# Shaping a minibinder for a DjlA domain protein

How does a small protein grip a surface where acidic side chains sit among hydrophobic patches and exposed backbone? It has to cover the greasy parts while finding partners for polar groups that would otherwise bond with water. That is the problem posed by this target, the co-chaperone DjlA N-terminal domain-containing protein from *Sandaracinus amylolyticus*.

Target sequence: MLDDRLTADERRALLFLMTSVALADGKLSDSEVRFVQRLALPVGIEVGELLAMVDEAHEGELCARLARPVAARIAVLELLRLAHVDDVYTHVEEAAIHELATRLGVDLARVEKLESWVRREWQLLSEGRRLVDEG

Starting minibinder, 74 residues: SMKEKMEELTKEAVKIIERYEDVFDKPEDQVQFIINFVKRFAGEPLTEEDMELLRKMAIEAAEEYEKKRKARNQ

A model of the two together, with the target as the first chain:
Amino acid sequence: MLDDRLTADERRALLFLMTSVALADGKLSDSEVRFVQRLALPVGIEVGELLAMVDEAHEGELCARLARPVAARIAVLELLRLAHVDDVYTHVEEAAIHELATRLGVDLARVEKLESWVRREWQLLSEGRRLVDEG
Amino acid sequence: SMKEKMEELTKEAVKIIERYEDVFDKPEDQVQFIINFVKRFAGEPLTEEDMELLRKMAIEAAEEYEKKRKARNQ
């Protein structure tokens, strides 16, 4: 679930940004679609609508809705989680996230710290899953 | 040509719709997604003539997809 410190408008804006990142290279992985779907369903937003309307929601306006420093940092964190969901982080996705982080006012040093944390989080989740699955 | 590019991108967009059929359950979302996908990846701005052709292509492609989907589910 998205951080409960986000308002409804901030959550919607973030879901559109996630969809834009997922489409950055013209390919849409199942892991990315399901990641966005899992975050969108509890707030009543359909992924089909996000995909259909992603270019109608201007990135500048979406970033402006996330201008609160905490919201902007949560957004970068979730964008990084999306990009790492299938253990493949493309140069196109990296470029898109770095550009969005700049627009959101989150400096590169913080982006790098958040990315490092996401990689460790994913490693811990994978380890936990393995311990459950192993015999 | 731009027409050939739009045809190729339309086919790519339909492949995405087919892969995520459960997500694309509304025909209007299918048409809008095809249009926006082609515009996003065309590599250059589309002329008004290109846009008119694209809208027609997107409607036809979504209709053909829906016919195939409905036939598959009968």

All structures and binding effects here are model predictions, and experiments might show something different. Each mutant is built from and compared with the reference, the best design so far.

## What does E12Q do in the first helix?

Predicted binding is essentially unchanged, so the starting design remains the reference. Neither glutamate nor its neutral counterpart glutamine makes steady contact with the target from here.

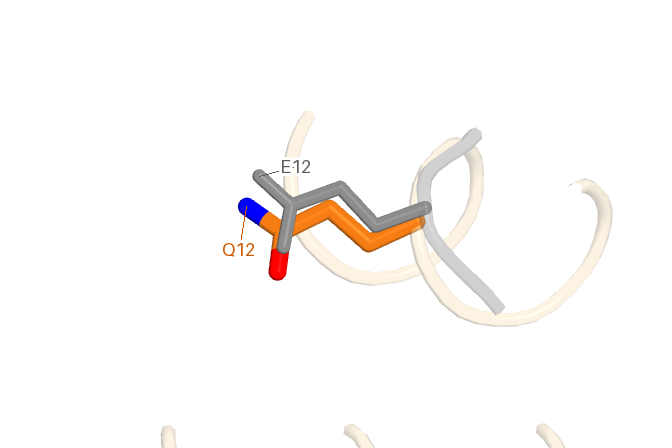
E12Q, with the old side chain gray and the new one orange; target residues, blue in other close-ups, are too distant to draw. The close-ups each come from a single predicted structure, whose polar contacts are dashed; only those that persist from model to model count as bonds in the text.

## How does R19Q+D25Y fare?

It comes out ahead in the prediction and becomes the reference. The binder's loop residue Asp25 sits near the like charge of target Glu46, whereas Tyr25 hydrogen-bonds to that glutamate and rests against it. Position 19, in the first helix, only grazes the target before and after. Relief of repulsion is a plausible cause, though the two mutations are not tested separately.

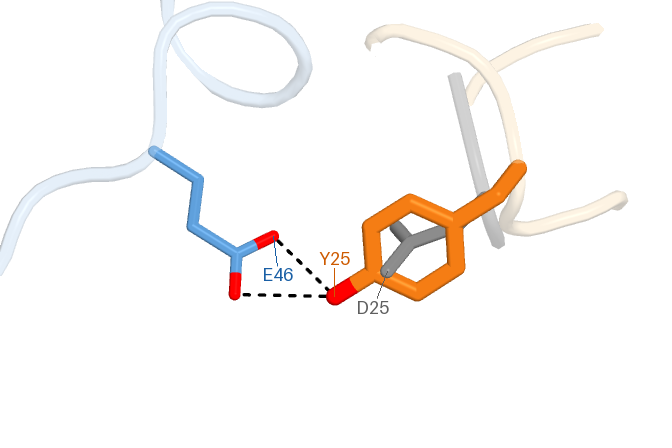
D25Y beside target Glu46.

## What happens with D29S in the second helix?

Predicted binding is sharply reduced. Binder Asp29 leans on target Ala52, while Ser29 instead hydrogen-bonds to target Glu46. Binder Lys26 loses its salt bridge to that glutamate, and binder Phe37 leaves target Gly26. New contacts with target Gly48 apparently fail to compensate.

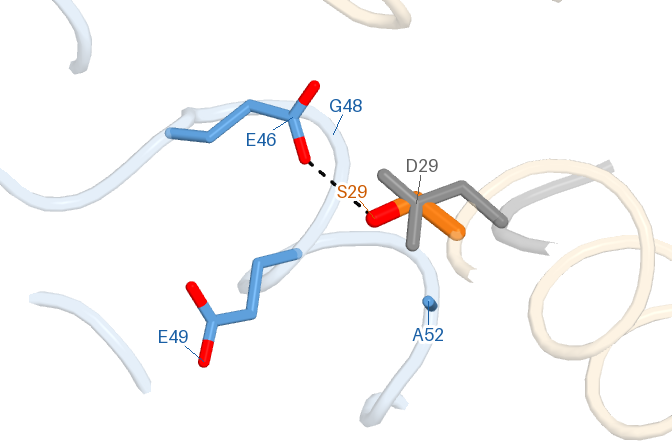
D29S with target Glu46, Gly48, Glu49 and Ala52.

## Where does Y20E+Q32Y land?

It lands far behind in the prediction, with no reliable binding arrangement. In the reference, binder loop residue Tyr20 hydrogen-bonds to the backbone of target Leu28, Ser29 and Asp30, and second-helix Gln32 bonds to target Glu56. Glutamate may be repelled by Asp30, but a bulky tyrosine at 32 could also contribute.

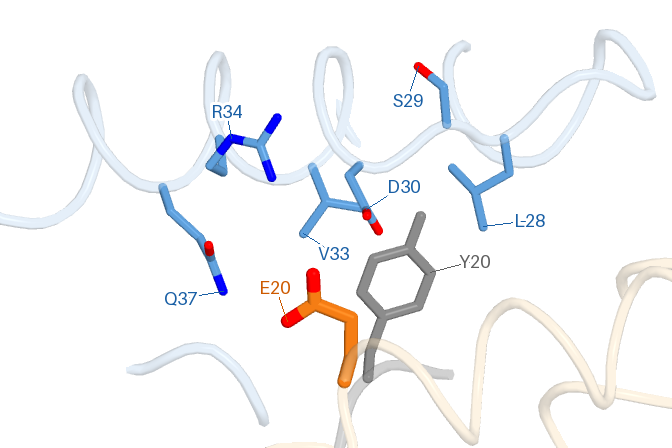
Y20E with target residues including Leu28, Asp30 and Val33.

## What is the effect of N36M?

The predicted effect is strongly negative, and the binder's placement becomes uncertain. Binder Asn36, in the second helix, hydrogen-bonds to the backbone of target Ala52 and touches target Asp55. Methionine's side chain cannot donate that bond, which suggests the small amide is an anchor.

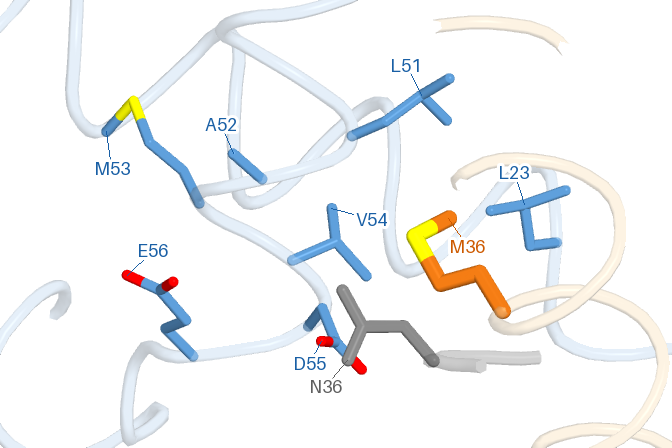
N36M among target residues including Ala52, Asp55 and Glu56.

## What comes of Y20P+R40M?

Predicted binding is greatly reduced, and no dependable complex emerges. Proline removes the hydroxyl and aromatic ring of binder Tyr20. Methionine removes the charged group through which Arg40, in the binder's second helix, bonds to the side chain and backbone of target Ser20. Either loss could be responsible.

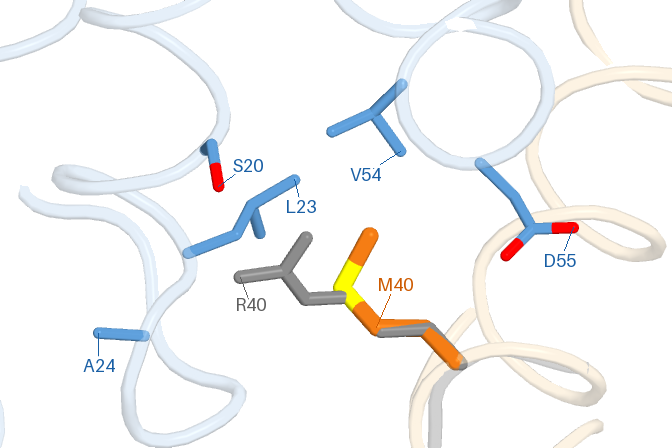
R40M laid onto the reference pose, near target Ser20, Leu23 and Asp55.

## Does F41Y make a difference?

Yes, the predicted effect is negative. Binder Phe41, in the second helix, lies against target loop residues Asp25 and Gly26. Tyrosine gains a hydrogen bond to the backbone of target Leu23 but leaves Asp25, so accommodating the hydroxyl may pull the ring from its seat.

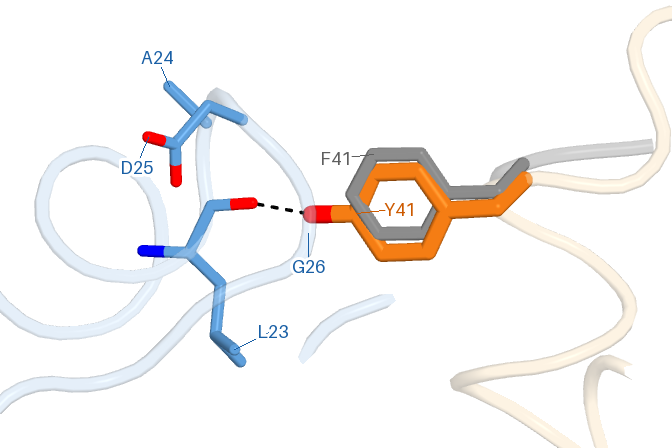
F41Y with target Leu23, Ala24, Asp25 and Gly26.

## How does Y20K compare?

It comes out behind in the prediction. Binder Lys20 forms a salt bridge with target Asp30 and keeps the backbone bond to target Leu28, though not tyrosine's other backbone bonds. Despite its complementary charge, a flexible chain may fill this spot less well than a compact ring.

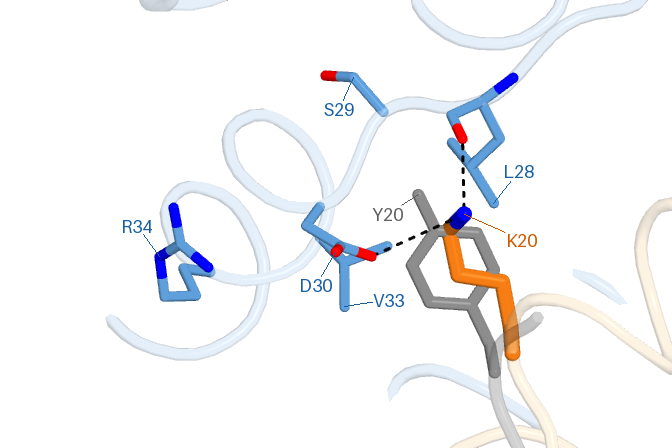
Y20K near target Leu28, Asp30 and Val33.

## What does Y20H+Q32E change?

Predicted binding is about unchanged, and the reference stays. Binder His20 bonds to the backbone of target Leu28 and the side chain of target Asp30. Binder Glu32 still touches target Ala52 but loses glutamine's hydrogen bond to target Glu56. The mutations could each be neutral, or they could cancel.

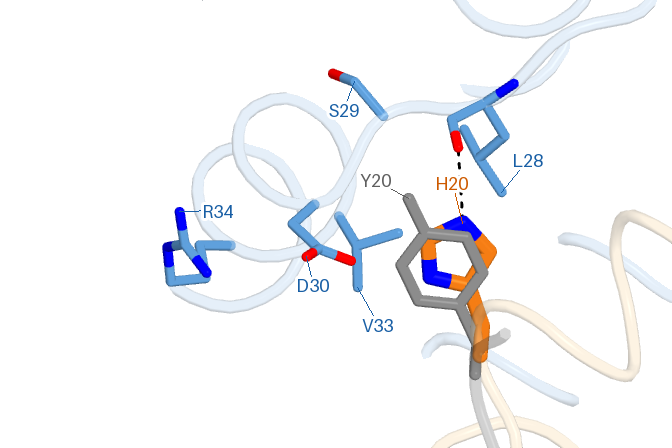
Y20H with target Leu28, Ser29, Asp30, Val33 and Arg34.

## Does K39H matter?

Hardly: predicted binding is unchanged, and the mutation is not kept. Lys39, in the binder's second helix, forms a salt bridge with target Asp55, which histidine only brushes. That bridge seems dispensable.

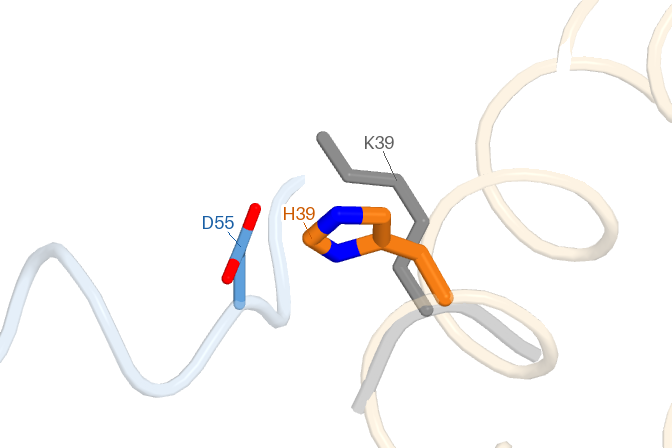
K39H beside target Asp55.

## What follows from N36E+R40S?

The predicted effect is strongly negative, leaving no trustworthy pose. The pair removes the binder side chains that bond to target Ala52 and Ser20. It also makes the binder more negative near target Asp55, so lost bonds and repulsion may both contribute.

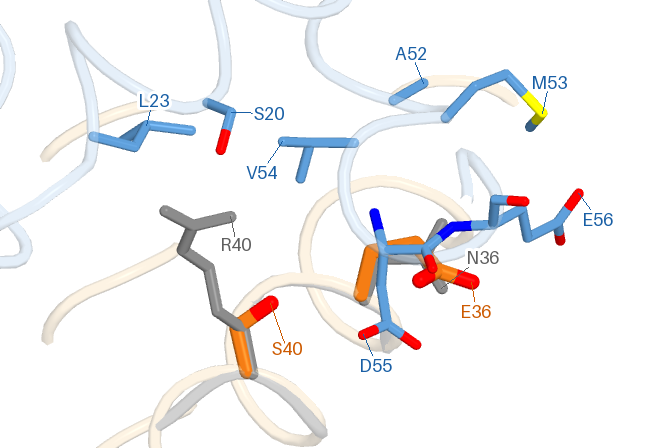
N36E+R40S laid onto the reference pose, near target Ser20, Ala52 and Asp55.

## How does D29E turn out?

Predicted binding is effectively unchanged, so the binder keeps Asp29. Glutamate preserves both the charge and the contact with target Ala52, and its extra length appears to be tolerated.

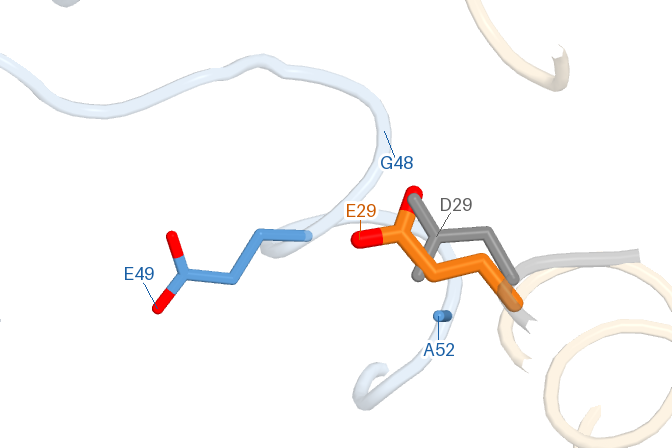
D29E with target Gly48, Glu49 and Ala52.

## What does Y20W+F41L do?

It comes out far behind in the prediction. Binder Trp20 lies against target Asp30, Val33 and Arg34, without tyrosine's backbone bonds or its contact with target Leu28. Binder Leu41 just skims target Gly26, where phenylalanine covers the loop. One side chain may be too large and the other too small, but their effects cannot be separated.

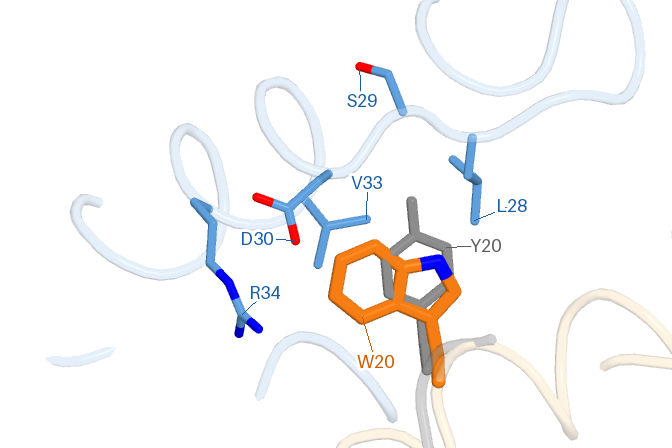
Y20W near target Asp30, Val33 and Arg34.

## What about D29P?

Predicted binding is much reduced, and the binder has no convincing placement. Proline lacks a backbone NH and may distort the second helix where binder Asp29 meets target Ala52.

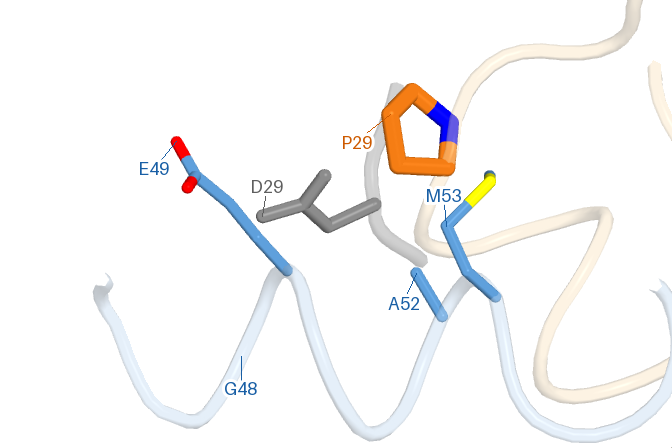
D29P laid onto the reference pose, near target Gly48, Glu49 and Ala52.

## What does Y20H do alone?

Predicted binding is improved, and this mutant becomes the reference. Binder His20 keeps tyrosine's contacts with target Leu28, Asp30 and Val33, including the bond to the Leu28 backbone, and trades the other backbone bonds for one to the Asp30 side chain. Binder Asn36 gains a bond to target Glu56, although binder Asp22 loses its salt bridge with target Arg34.

A compact polar ring seems to suit this spot. The result also suggests that Q32E offset the benefit earlier, perhaps by placing an acid beside target Glu56.

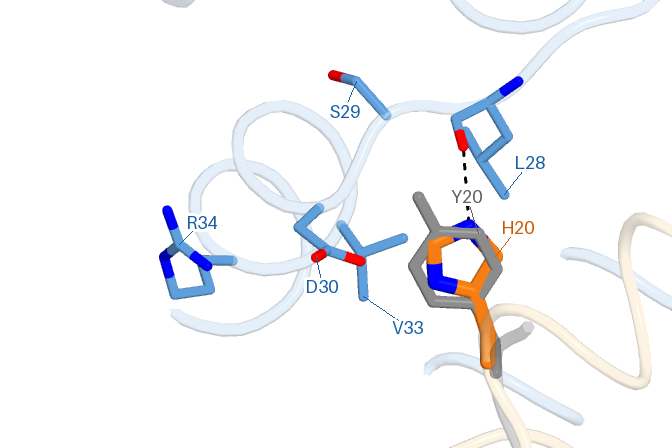
Y20H beside target Leu28, Asp30 and Val33.

## How does I16Y+N36H perform?

It falls far behind in the prediction, with no well-defined complex. Ile16, in the binder's first helix, touches target Leu28, while binder Asn36 bonds to target Ala52 and Glu56. Both replacements are bulkier and may crowd the interface, though neither is tested alone.

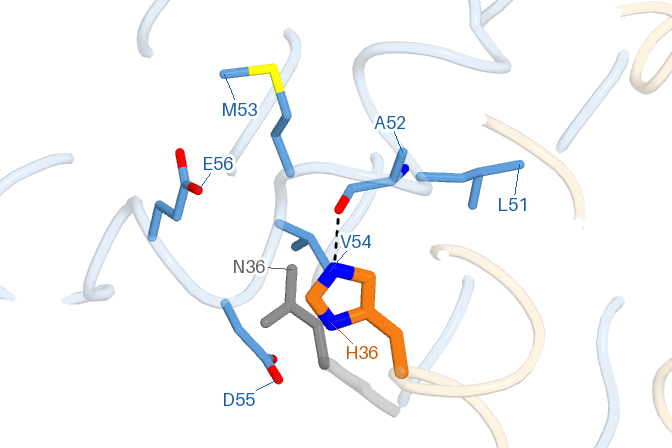
N36H near target Ala52, Asp55 and Glu56.

## What happens with R40I?

Predicted binding is reduced. Binder Ile40 finds a hydrophobic contact with target Val54 but gives up arginine's hydrogen bonds to target Ser20 and its contact with target Asp55. Reach and hydrogen-bond donors appear to be worth more here than hydrophobicity.

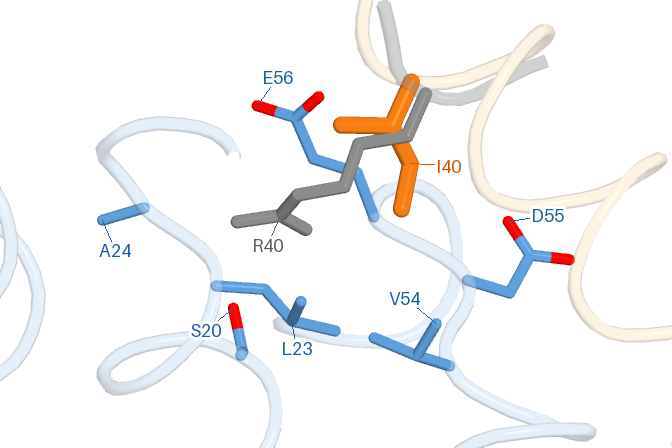
R40I near target Ser20, Val54 and Asp55.

## What does E12Q do on the current reference?

The predicted effect is positive, and the mutation is carried forward. Binder position 12 still has no steady contact with the target. Elsewhere, binder Arg40 gains a bond to the backbone of target Leu23 and a salt bridge with target Asp55, while binder Phe33 leaves target Leu51. Removing negative charge might help against an acidic target, but the contacts do not explain why the same mutation was neutral earlier.

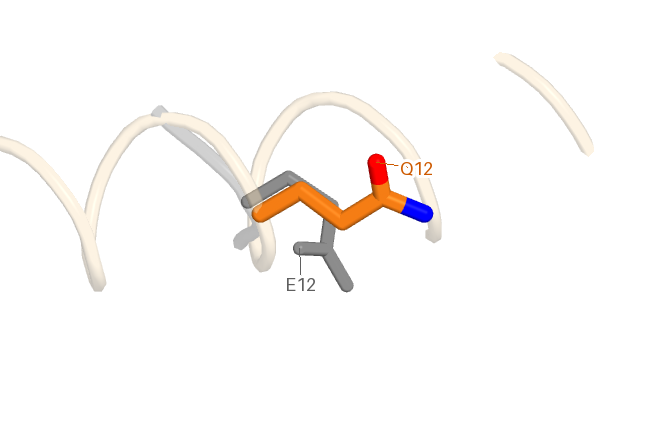
E12Q, with no target residue near enough to draw.

## Where does V23K+D29S end up?

It ends far behind in the prediction. Binder loop residue Val23 rests on target Val47, whereas Lys23 moves to target Val33. Binder Ser29 only grazes target Gly48, Glu49 and Ala52, which aspartate sits against. The salt bridge from binder Lys26 to target Glu46 disappears, as with D29S alone, and the bonds to target Glu56 go too. Serine may account for much of this, but V23K's share is unknown.

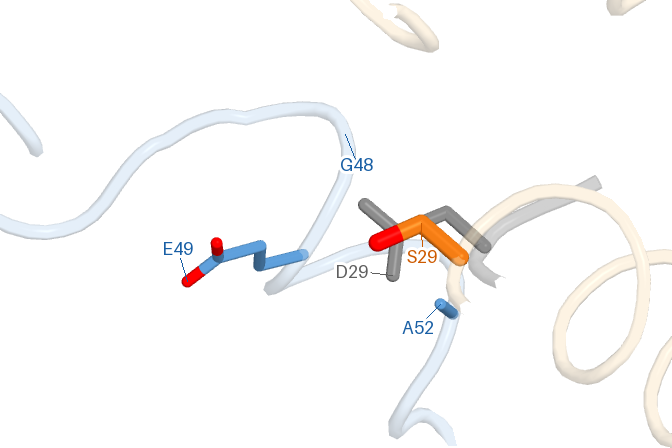
D29S with target Gly48, Glu49 and Ala52.

## The final design: E12Q+R19Q+Y20H+D25Y

The best design comes out far ahead of the start in the prediction, with a confidently modelled interface.

Final sequence: SMKEKMEELTKQAVKIIEQHEDVFYKPEDQVQFIINFVKRFAGEPLTEEDMELLRKMAIEAAEEYEKKRKARNQ

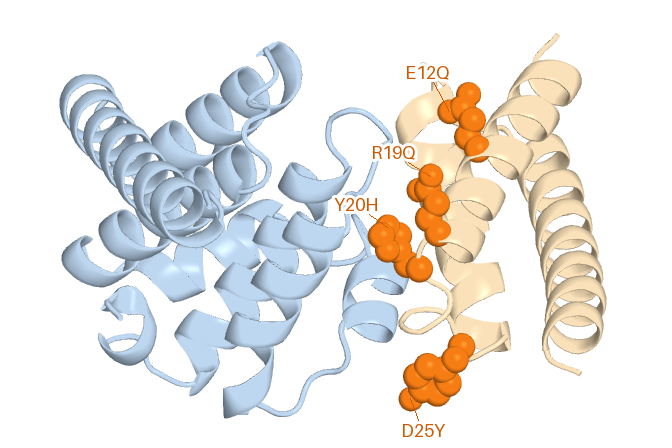
The final complex, with the target pale blue, the binder pale orange and side chains that differ from the start as orange spheres.

## What does this target want from a binder?

In the binder's loop, the predictions favor histidine at 20, a compact ring that bonds to target Leu28 and Asp30. Facing target Glu46, they favor tyrosine at 25, tested only alongside R19Q, next to the salt-bridging Lys26.

Along the second helix, they favor hydrogen-bond donors: Gln32 for target Glu56, Asn36 for target Ala52 and Glu56, and Arg40 for target Ser20, Leu23 and Asp55. Binder Phe41 covers the target loop at Gly26. Binder Ile16, Val23, Phe24, Phe33 and Phe37 supply further nonpolar contacts, though none is probed alone.

The predictions discourage hydrophobic replacements at binder positions 36 and 40, lysine at 20 and tyrosine at 41. Shedding negative charge can help, but position 29 does better with aspartate or glutamate than with serine or proline, even beside this acidic surface.